The target is a DUF5615 domain-containing protein from the Bacteroidota/Chlorobiota group. Its binding site combines an exposed strand near the C terminus with a neighbouring helical patch. An 83-residue minibinder lays a strand along the first and rests its helices against the second.

Target sequence: MRFLIDANLPFKLAQTLKNKGYDVIHTDDLPNKERTTDKEIRKIAIDQNYTIISKDSDFLDSHLLQRIPTKLLFVATGNIINKDLIDLFNKNFEAINKLFDSYDLIELNNKQIIGHEK

Starting binder: QFFFYRAREIDGGDGDGGFEIIIVDSEPLRLYILMRRLRRLRENPDSEDSKEQVRELLRQFRRLLRRVRRRLRRFLRRFRRQQ

The predicted pose of the binder on its target:
């Protein structure tokens, strides 16, 4: 499974997940880097089968209303420091990755993992 | 009434240092987002793009209502047969 981390999450998060063996890129890996538009991110995700990882509720809205992106990890942690965010992912990402076998929308907040079904 | 079914799955994540996993129905969230977008467009109705967005959101709302209606019909058929 391939993941694209949106610019509102740290580049170091992508490096951490790559070091654990996951296929992960960050918008900073793209030619336009931080200037990569949400439209570009959606197109890349559809065309190249990326699951988007983002805090941006615009991706949540478009997933729910239009299925764009087809798969989304929505990060609902609020404003926490990067160390705590990376710690949450280190503890929970294996379970999240497995949940994408059955679900298309997963939420991660400060207390729980939420799978959305129909 | 909307489907507020919550399926709960508590994974062994506690033993692995992970979080509790819960499973939810996304239809209430989809409805909330539709209502929120329609409200925003009503408050700023100044363009043809706004009118087109309203038409699209209303179409999605009608699809949601049709899904709810179908679930209700299936439930009522099963209930009737069990009597």
């Amino acid at each position: 499974m391939r993941f694209l981390i949106d610019a509102n999450l740290p580049f170091k998060l992508a490096q951490t997940l790559k070091n654990k063996g996951y296929d992960v890129i960050h918008t900073d890996d793209l030619p336009n880097k931080e200037r990569t538009t949400d439209k570009e991110i959606r197109k890349i995700a559809i065309d190249q089968n990326y699951t988007i990882i983002s805090k941006d509720s615009d991706f949540l809205d478009s997933h729910l209303l239009q299925r764009i992106p087809t798969k989304l990890l929505f990060v609902a942690t609020g404003n926490i420091i990067n160390k705590d965010l990376i710690d949450l992912f280190n503890k929970n990402f294996e379970a999240i990755n497995k949940l994408f076998d059955s679900y298309d929308l997963i939420e991660l907040n400060n207390k729980q993992i939420i799978g959305h079904e129909k | 009434q909307f489907f507020f079914y919550r399926a709960r799955e508590i994974d062994g994540g506690d033993g692995d240092g992970g979080f509790e996993i819960i499973i939810v129905d996304s239809e209430p969230l989809r409805l909330y987002i539709l209502m929120r977008r329609l409200r925003r467009l009503r408050e700023n109705p100044d363009s043809e793009d706004s009118k087109e967005q309203v038409r699209e959101l209303l179409r999605q709302f009608r699809r949601l209502l049709r899904r709810v209606r179908r679930r209700l019909r299936r439930f009522l058929r099963r209930f009737r047969r069990q009597q």

Every structure here, and every gain, loss or tie, is a computational estimate rather than a measurement. Each round makes substitutions in the best binder so far, called the parent sequence.

Is the G18Q + F19L + E20P version a better binder than the starting design?

Result: Yes, it is predicted to be better, and it becomes the parent sequence. All three positions sit in the loop entering the binder's pairing strand. Q18 finds target A95. L19 gives up target L108 and I113 but keeps L88, and its backbone gains a hydrogen bond to N92. P20 preserves the backbone bond to target I113, adds contact with Q112 and may stiffen the loop. The credit cannot be divided among them.

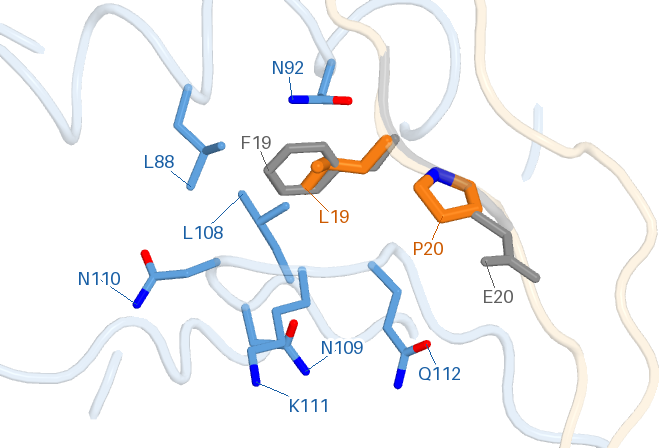
F19L and E20P near target L88, N92 and Q112, with old side chains in gray, new ones in orange and target residues in blue. Here and below, any dashes link polar atoms that lie close in one sampled model; the text follows the consensus of the predictions, so the two can differ.

What happens to binding if we go with L19P + V24A + R71Q?

Result: Predicted binding gets much weaker. The model cannot place this binder reliably, so there are no new contacts to read. Plausibly, proline disrupts the loop's backbone bond to target N92, while alanine shrinks a strand side chain that covered target I114 and H116.

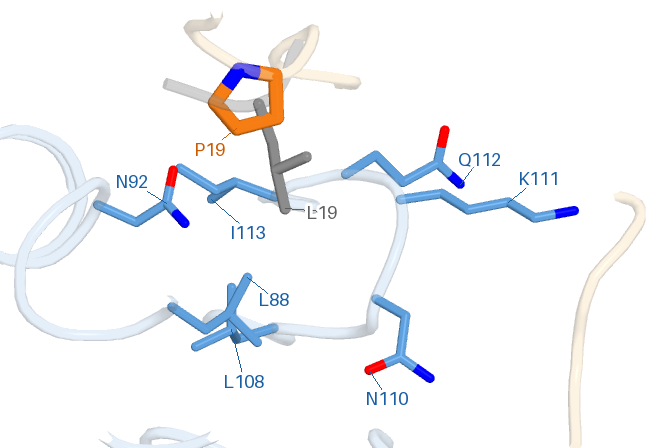
L19P with target L88, N92 and Q112.

Is the Q18Y + I21L + I22Y variant predicted to be the better binder?

Result: No, it is predicted to be worse. Y18 moves from target A95 to K91, L21 keeps target L99 and I113, and Y22 loses target I114. Binder R8 also loses a salt bridge to target E117. The backbone pairing survives, but removing two beta-branched isoleucines, which favor strands, may be costly.

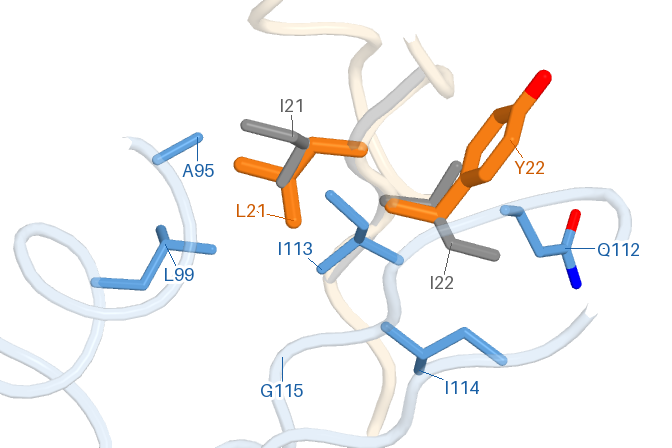
I22Y and I21L with target L99, Q112, I113 and I114.

What's the verdict on D25P?

Result: Favorable: predicted binding improves, and P25 is carried forward. Both side chains only graze target E117. Proline may help by removing a negative charge near that glutamate, or by fixing the turn between the binder's strand and first helix. Elsewhere, binder Q60 and R67 gain hydrogen bonds to the target backbone, while binder R30 loses one.

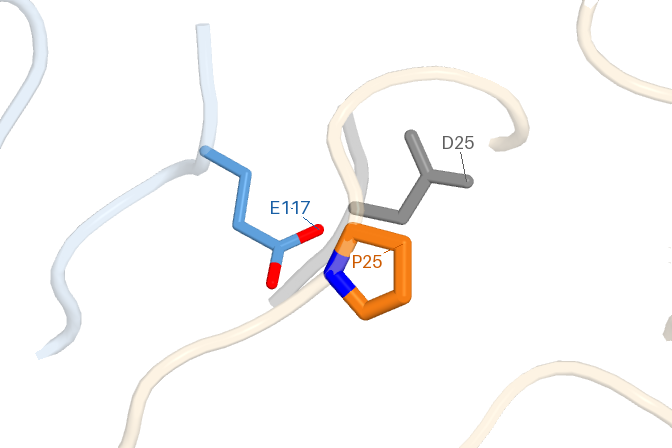
D25P beside target E117.

Does Q18H + S26K + L29S make a better binder than the parent sequence?

Result: No, it is predicted to be far poorer. H18 adds contact with target N92, but in the first helix K26 loses serine's hydrogen bonds to the backbone of target E117 and K118. S29 puts a small polar group against the hydrophobic target L64. The helix seems to shift: binder L34 leaves target L65, and binder R36 swaps its salt bridge from target D61 to E107.

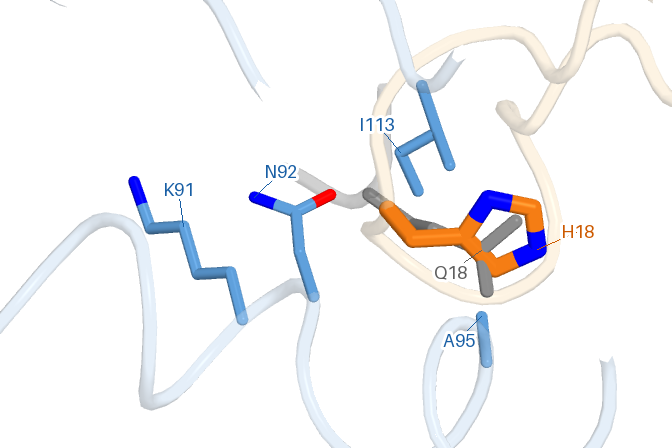
Q18H with target K91, N92 and A95.

What does L19N + I21F + R71K do to binding?

Result: Predicted binding weakens. N19 adds hydrogen bonds to target N92 and the backbone of N109, but loses the hydrophobic contact with L88. The bulkier F21 reaches target Y103 and G115, while binder I23 loses G115, suggesting crowding. K71, in the second helix, keeps the parent's salt bridge to target E117.

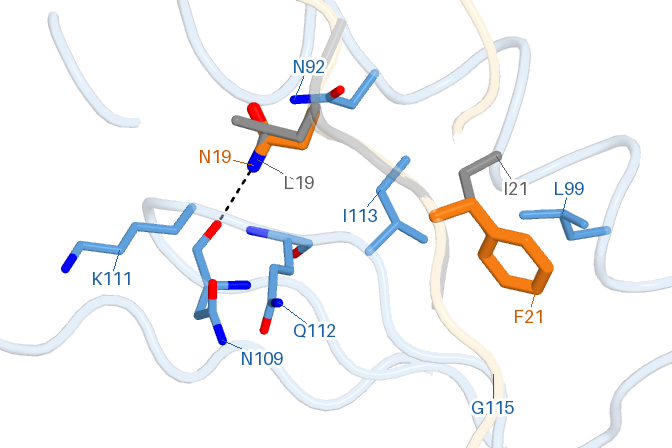
L19N and I21F with target N92, L99, N109 and I113.

Is R37T predicted to come out ahead?

Result: No, it is predicted to fall behind. R37, in the binder's first helix, lies against target L65, whereas threonine makes no lasting contact. Arginine's long carbon chain probably provides reach that threonine lacks, even though binder L57 now touches L65.

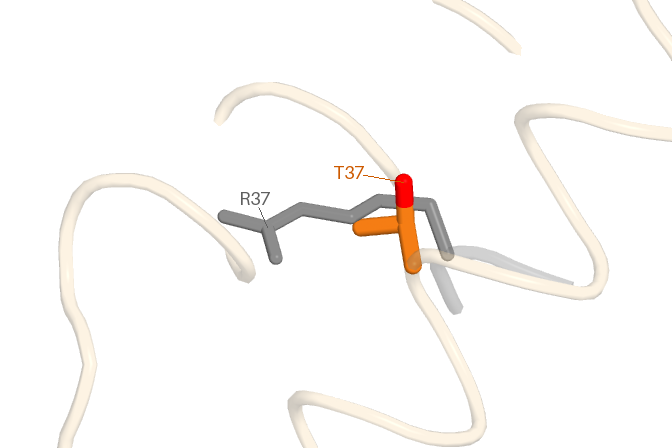
R37T, with the old binder laid onto the new pose and no target residue close enough to draw.

Where does G17I + L19E + Q60H leave us?

Result: Unfavorable, with weaker predicted binding. I17 hardly meets the target. E19 forms a salt bridge with target K91 but gives up L88 and N110, so a polar residue again displaces a hydrophobic contact. In the second helix, H60 rests on target L65 without glutamine's hydrogen bond to its backbone. Either loss could contribute.

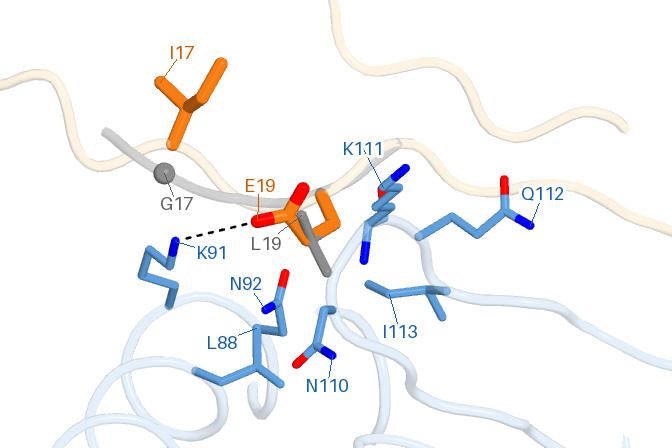
L19E and G17I with target L88, K91 and N92.

Is the I33V version a better binder than the parent sequence?

Result: No, the two are predicted to be on par, and the parent stays. Valine is one carbon shorter, yet from the first helix it still reaches target D61, L64 and L65. The extra carbon appears dispensable.

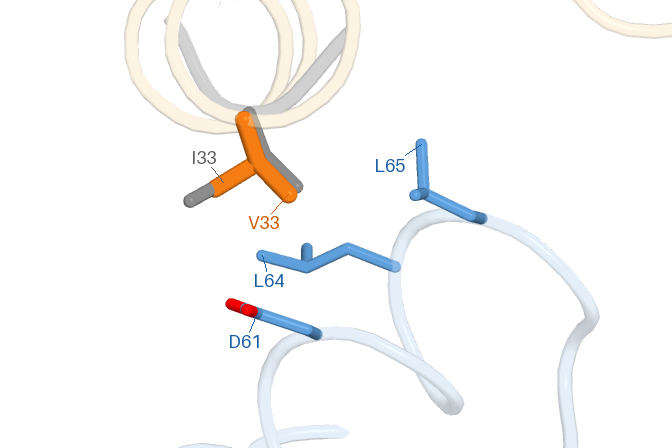
I33V against target D61, L64 and L65.

What happens to binding with D16S + I21P + R37E?

Result: Predicted binding gets weaker. P21 nearly loses target L99 and I113, and neighbouring binder P20 loses its backbone bond to I113, as might be expected when proline distorts a strand. E37 still touches target L65 but brings a negative charge to the patch containing D61. S16, like the aspartate before it, only brushes target K91.

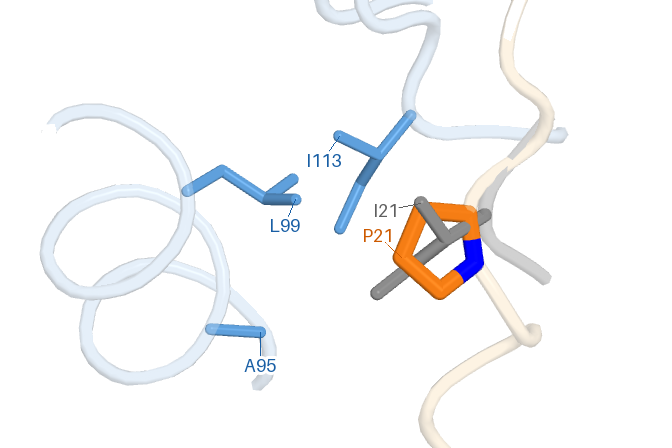
I21P with target A95, L99 and I113.

Is the I23A + I33V + L34I variant predicted to be the better binder?

Result: No, it is predicted to be comparable, so the parent stays. A23, on the strand, loses target G115 but keeps Y103 and E117, and binder I10 joins it at Y103. V33 and I34 preserve their helix contacts, including target L65. These conservative or smaller nonpolar residues seem tolerated together.

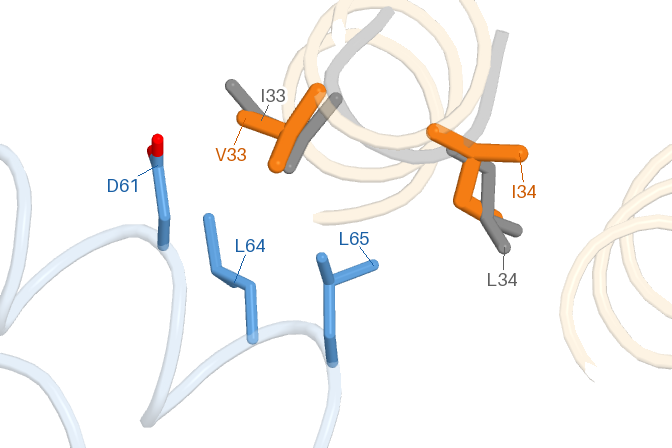
I33V and L34I with target D61, L64 and L65.

What's the verdict on L19E + V24A + L34V?

Result: Unfavorable: predicted binding declines. E19 again loses target L88 and N110, this time without a salt bridge. A24 keeps its backbone bonds but no longer covers target I114 and H116, and V34 scarcely reaches target L65. All three shed hydrophobic contact, a likely reason for the drop.

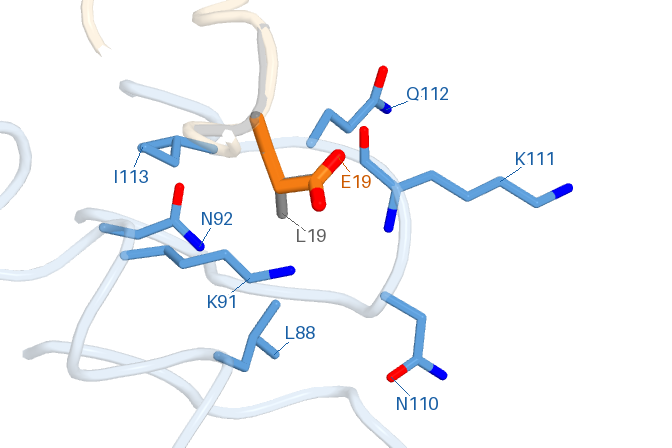
L19E with target L88, K91, N92 and Q112.

Does E56R make a better binder than the parent sequence?

Result: No, the predictions are about level, and the parent stays. Neither residue at this position in the second helix keeps contact with the target, which probably explains why reversing the charge matters so little.

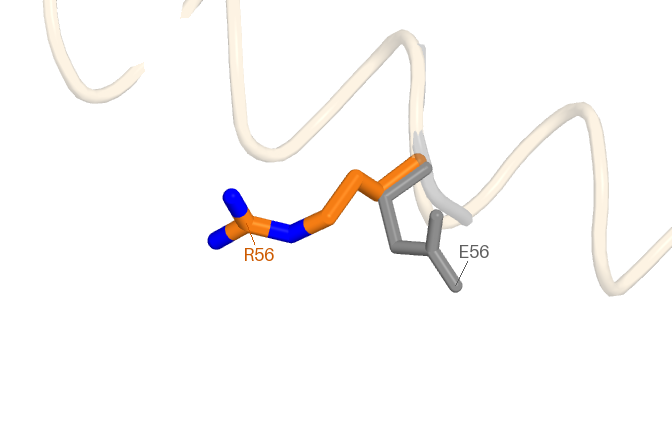
E56R, with no target residue close enough to draw.

What happens if we go with L19P + P25S + I33V?

Result: Predicted binding falls sharply. P19 touches only target N92 and, lacking an amide hydrogen, no longer bonds to it. S25 removes the proline that helped earlier, and V33 loses target L64 here. Since I33V alone is neutral in the predictions, the two loop changes are the likelier causes.

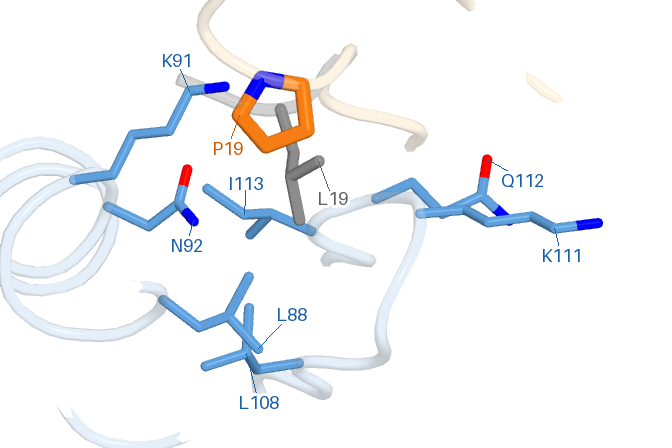
L19P with target L88, N92, K111 and Q112.

Is G12P + I33V + Q60L predicted to be the better binder?

Result: Yes, it is predicted to be better, and it becomes the parent sequence. L60 replaces a hydrogen bond to the backbone of target L65 with hydrophobic contact on that residue, and binder L57 joins in. Binder G17 and R30 gain hydrogen bonds to target N92 and L64, respectively. V33 keeps isoleucine's contacts, while P12 stays off the target and may steady its loop. Better burial of L65 is an appealing explanation, but Q60L is not tested alone.

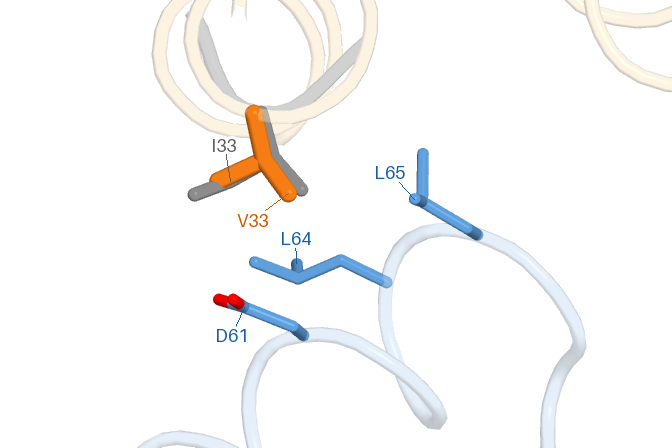
I33V beside target D61, L64 and L65.

What's the verdict on P28A + D46P + Q53E?

Result: Unfavorable, with weaker predicted binding. These positions, in the first helix, a loop and the second helix, make no steady target contact before or after. Binder G17 loses its bond to target N92, but the contacts offer no clear explanation.

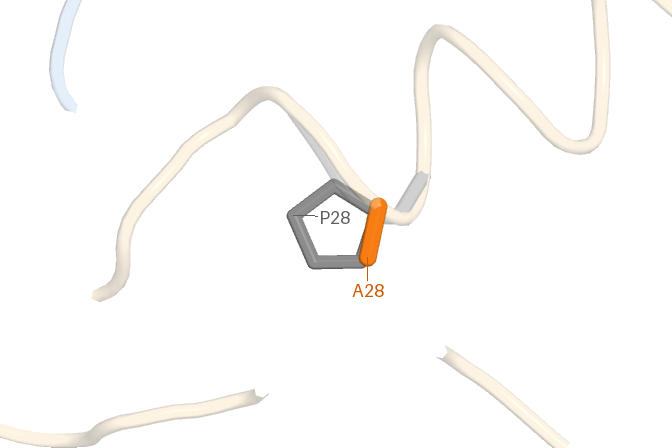
P28A, with no target residue close enough to draw.

Is the R6G + R30Q + L34I version a better binder than the parent sequence?

Result: No, it is predicted to be much poorer. Q30 still touches target L64 but loses arginine's hydrogen bond to its backbone. I34 only skims target L65, and binder R37 and L60 lose it too, suggesting the helices have loosened from this patch. L34I was tolerated in an earlier combination, so R30Q or the flexible G6, in a loop away from the target, may matter more.

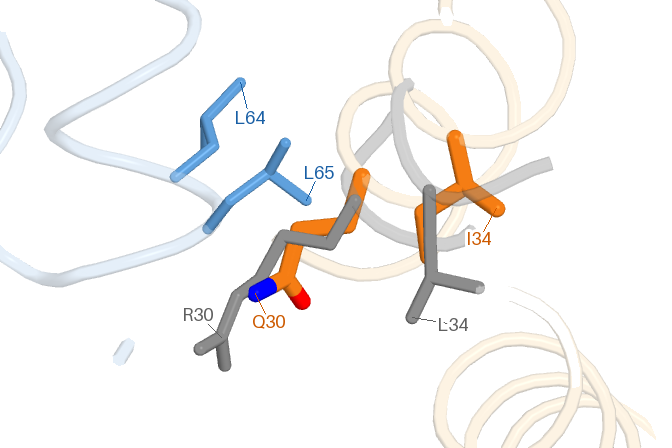
R30Q and L34I with target L64 and L65.

The best design carries G12P + G18Q + F19L + E20P + D25P + I33V + Q60L. It is predicted to bind far better than the start, with a confidently modelled interface.

Final binder: QFFFYRAREIDPGDGDGQLPIIIVPSEPLRLYVLMRRLRRLRENPDSEDSKEQVRELLRLFRRLLRRVRRRLRRFLRRFRRQQ

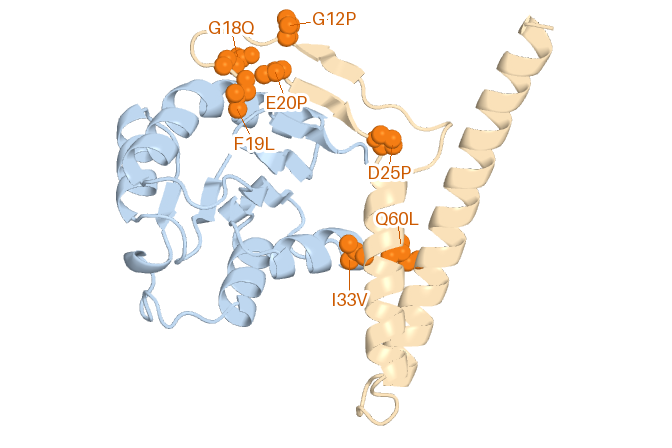
The final complex, with the target in pale blue, the binder in pale orange and side chains that differ from the start as orange spheres.

So what does this target want? The predictions favor a binder whose residues 20, 22 and 24 pair through the backbone with target I113, G115 and E117. Beta-branched hydrophobic side chains suit this strand, especially I21 against target L99 and I113, and V24 over target I114 and H116. Just before it, leucine at binder position 19 reaches target L88 while its backbone bonds to N92. Just after it, the predictions favor proline at 25, followed by a serine that bonds to the target backbone.

At the helical patch, they favor nonpolar cover for target L64 and L65: leucines at binder positions 29, 34, 57 and 60, with valine or isoleucine at 33 and a long side chain such as arginine at 37. Binder R30 bonds to the backbone of target L64, while binder R36 and R71 pair with target D61 and E117.

The changes to avoid, mostly inferred from combined substitutions, are proline at binder positions 19 or 21, polar residues at 19 or 29, and shorter side chains that pull away from the target at 24, 34 or 37.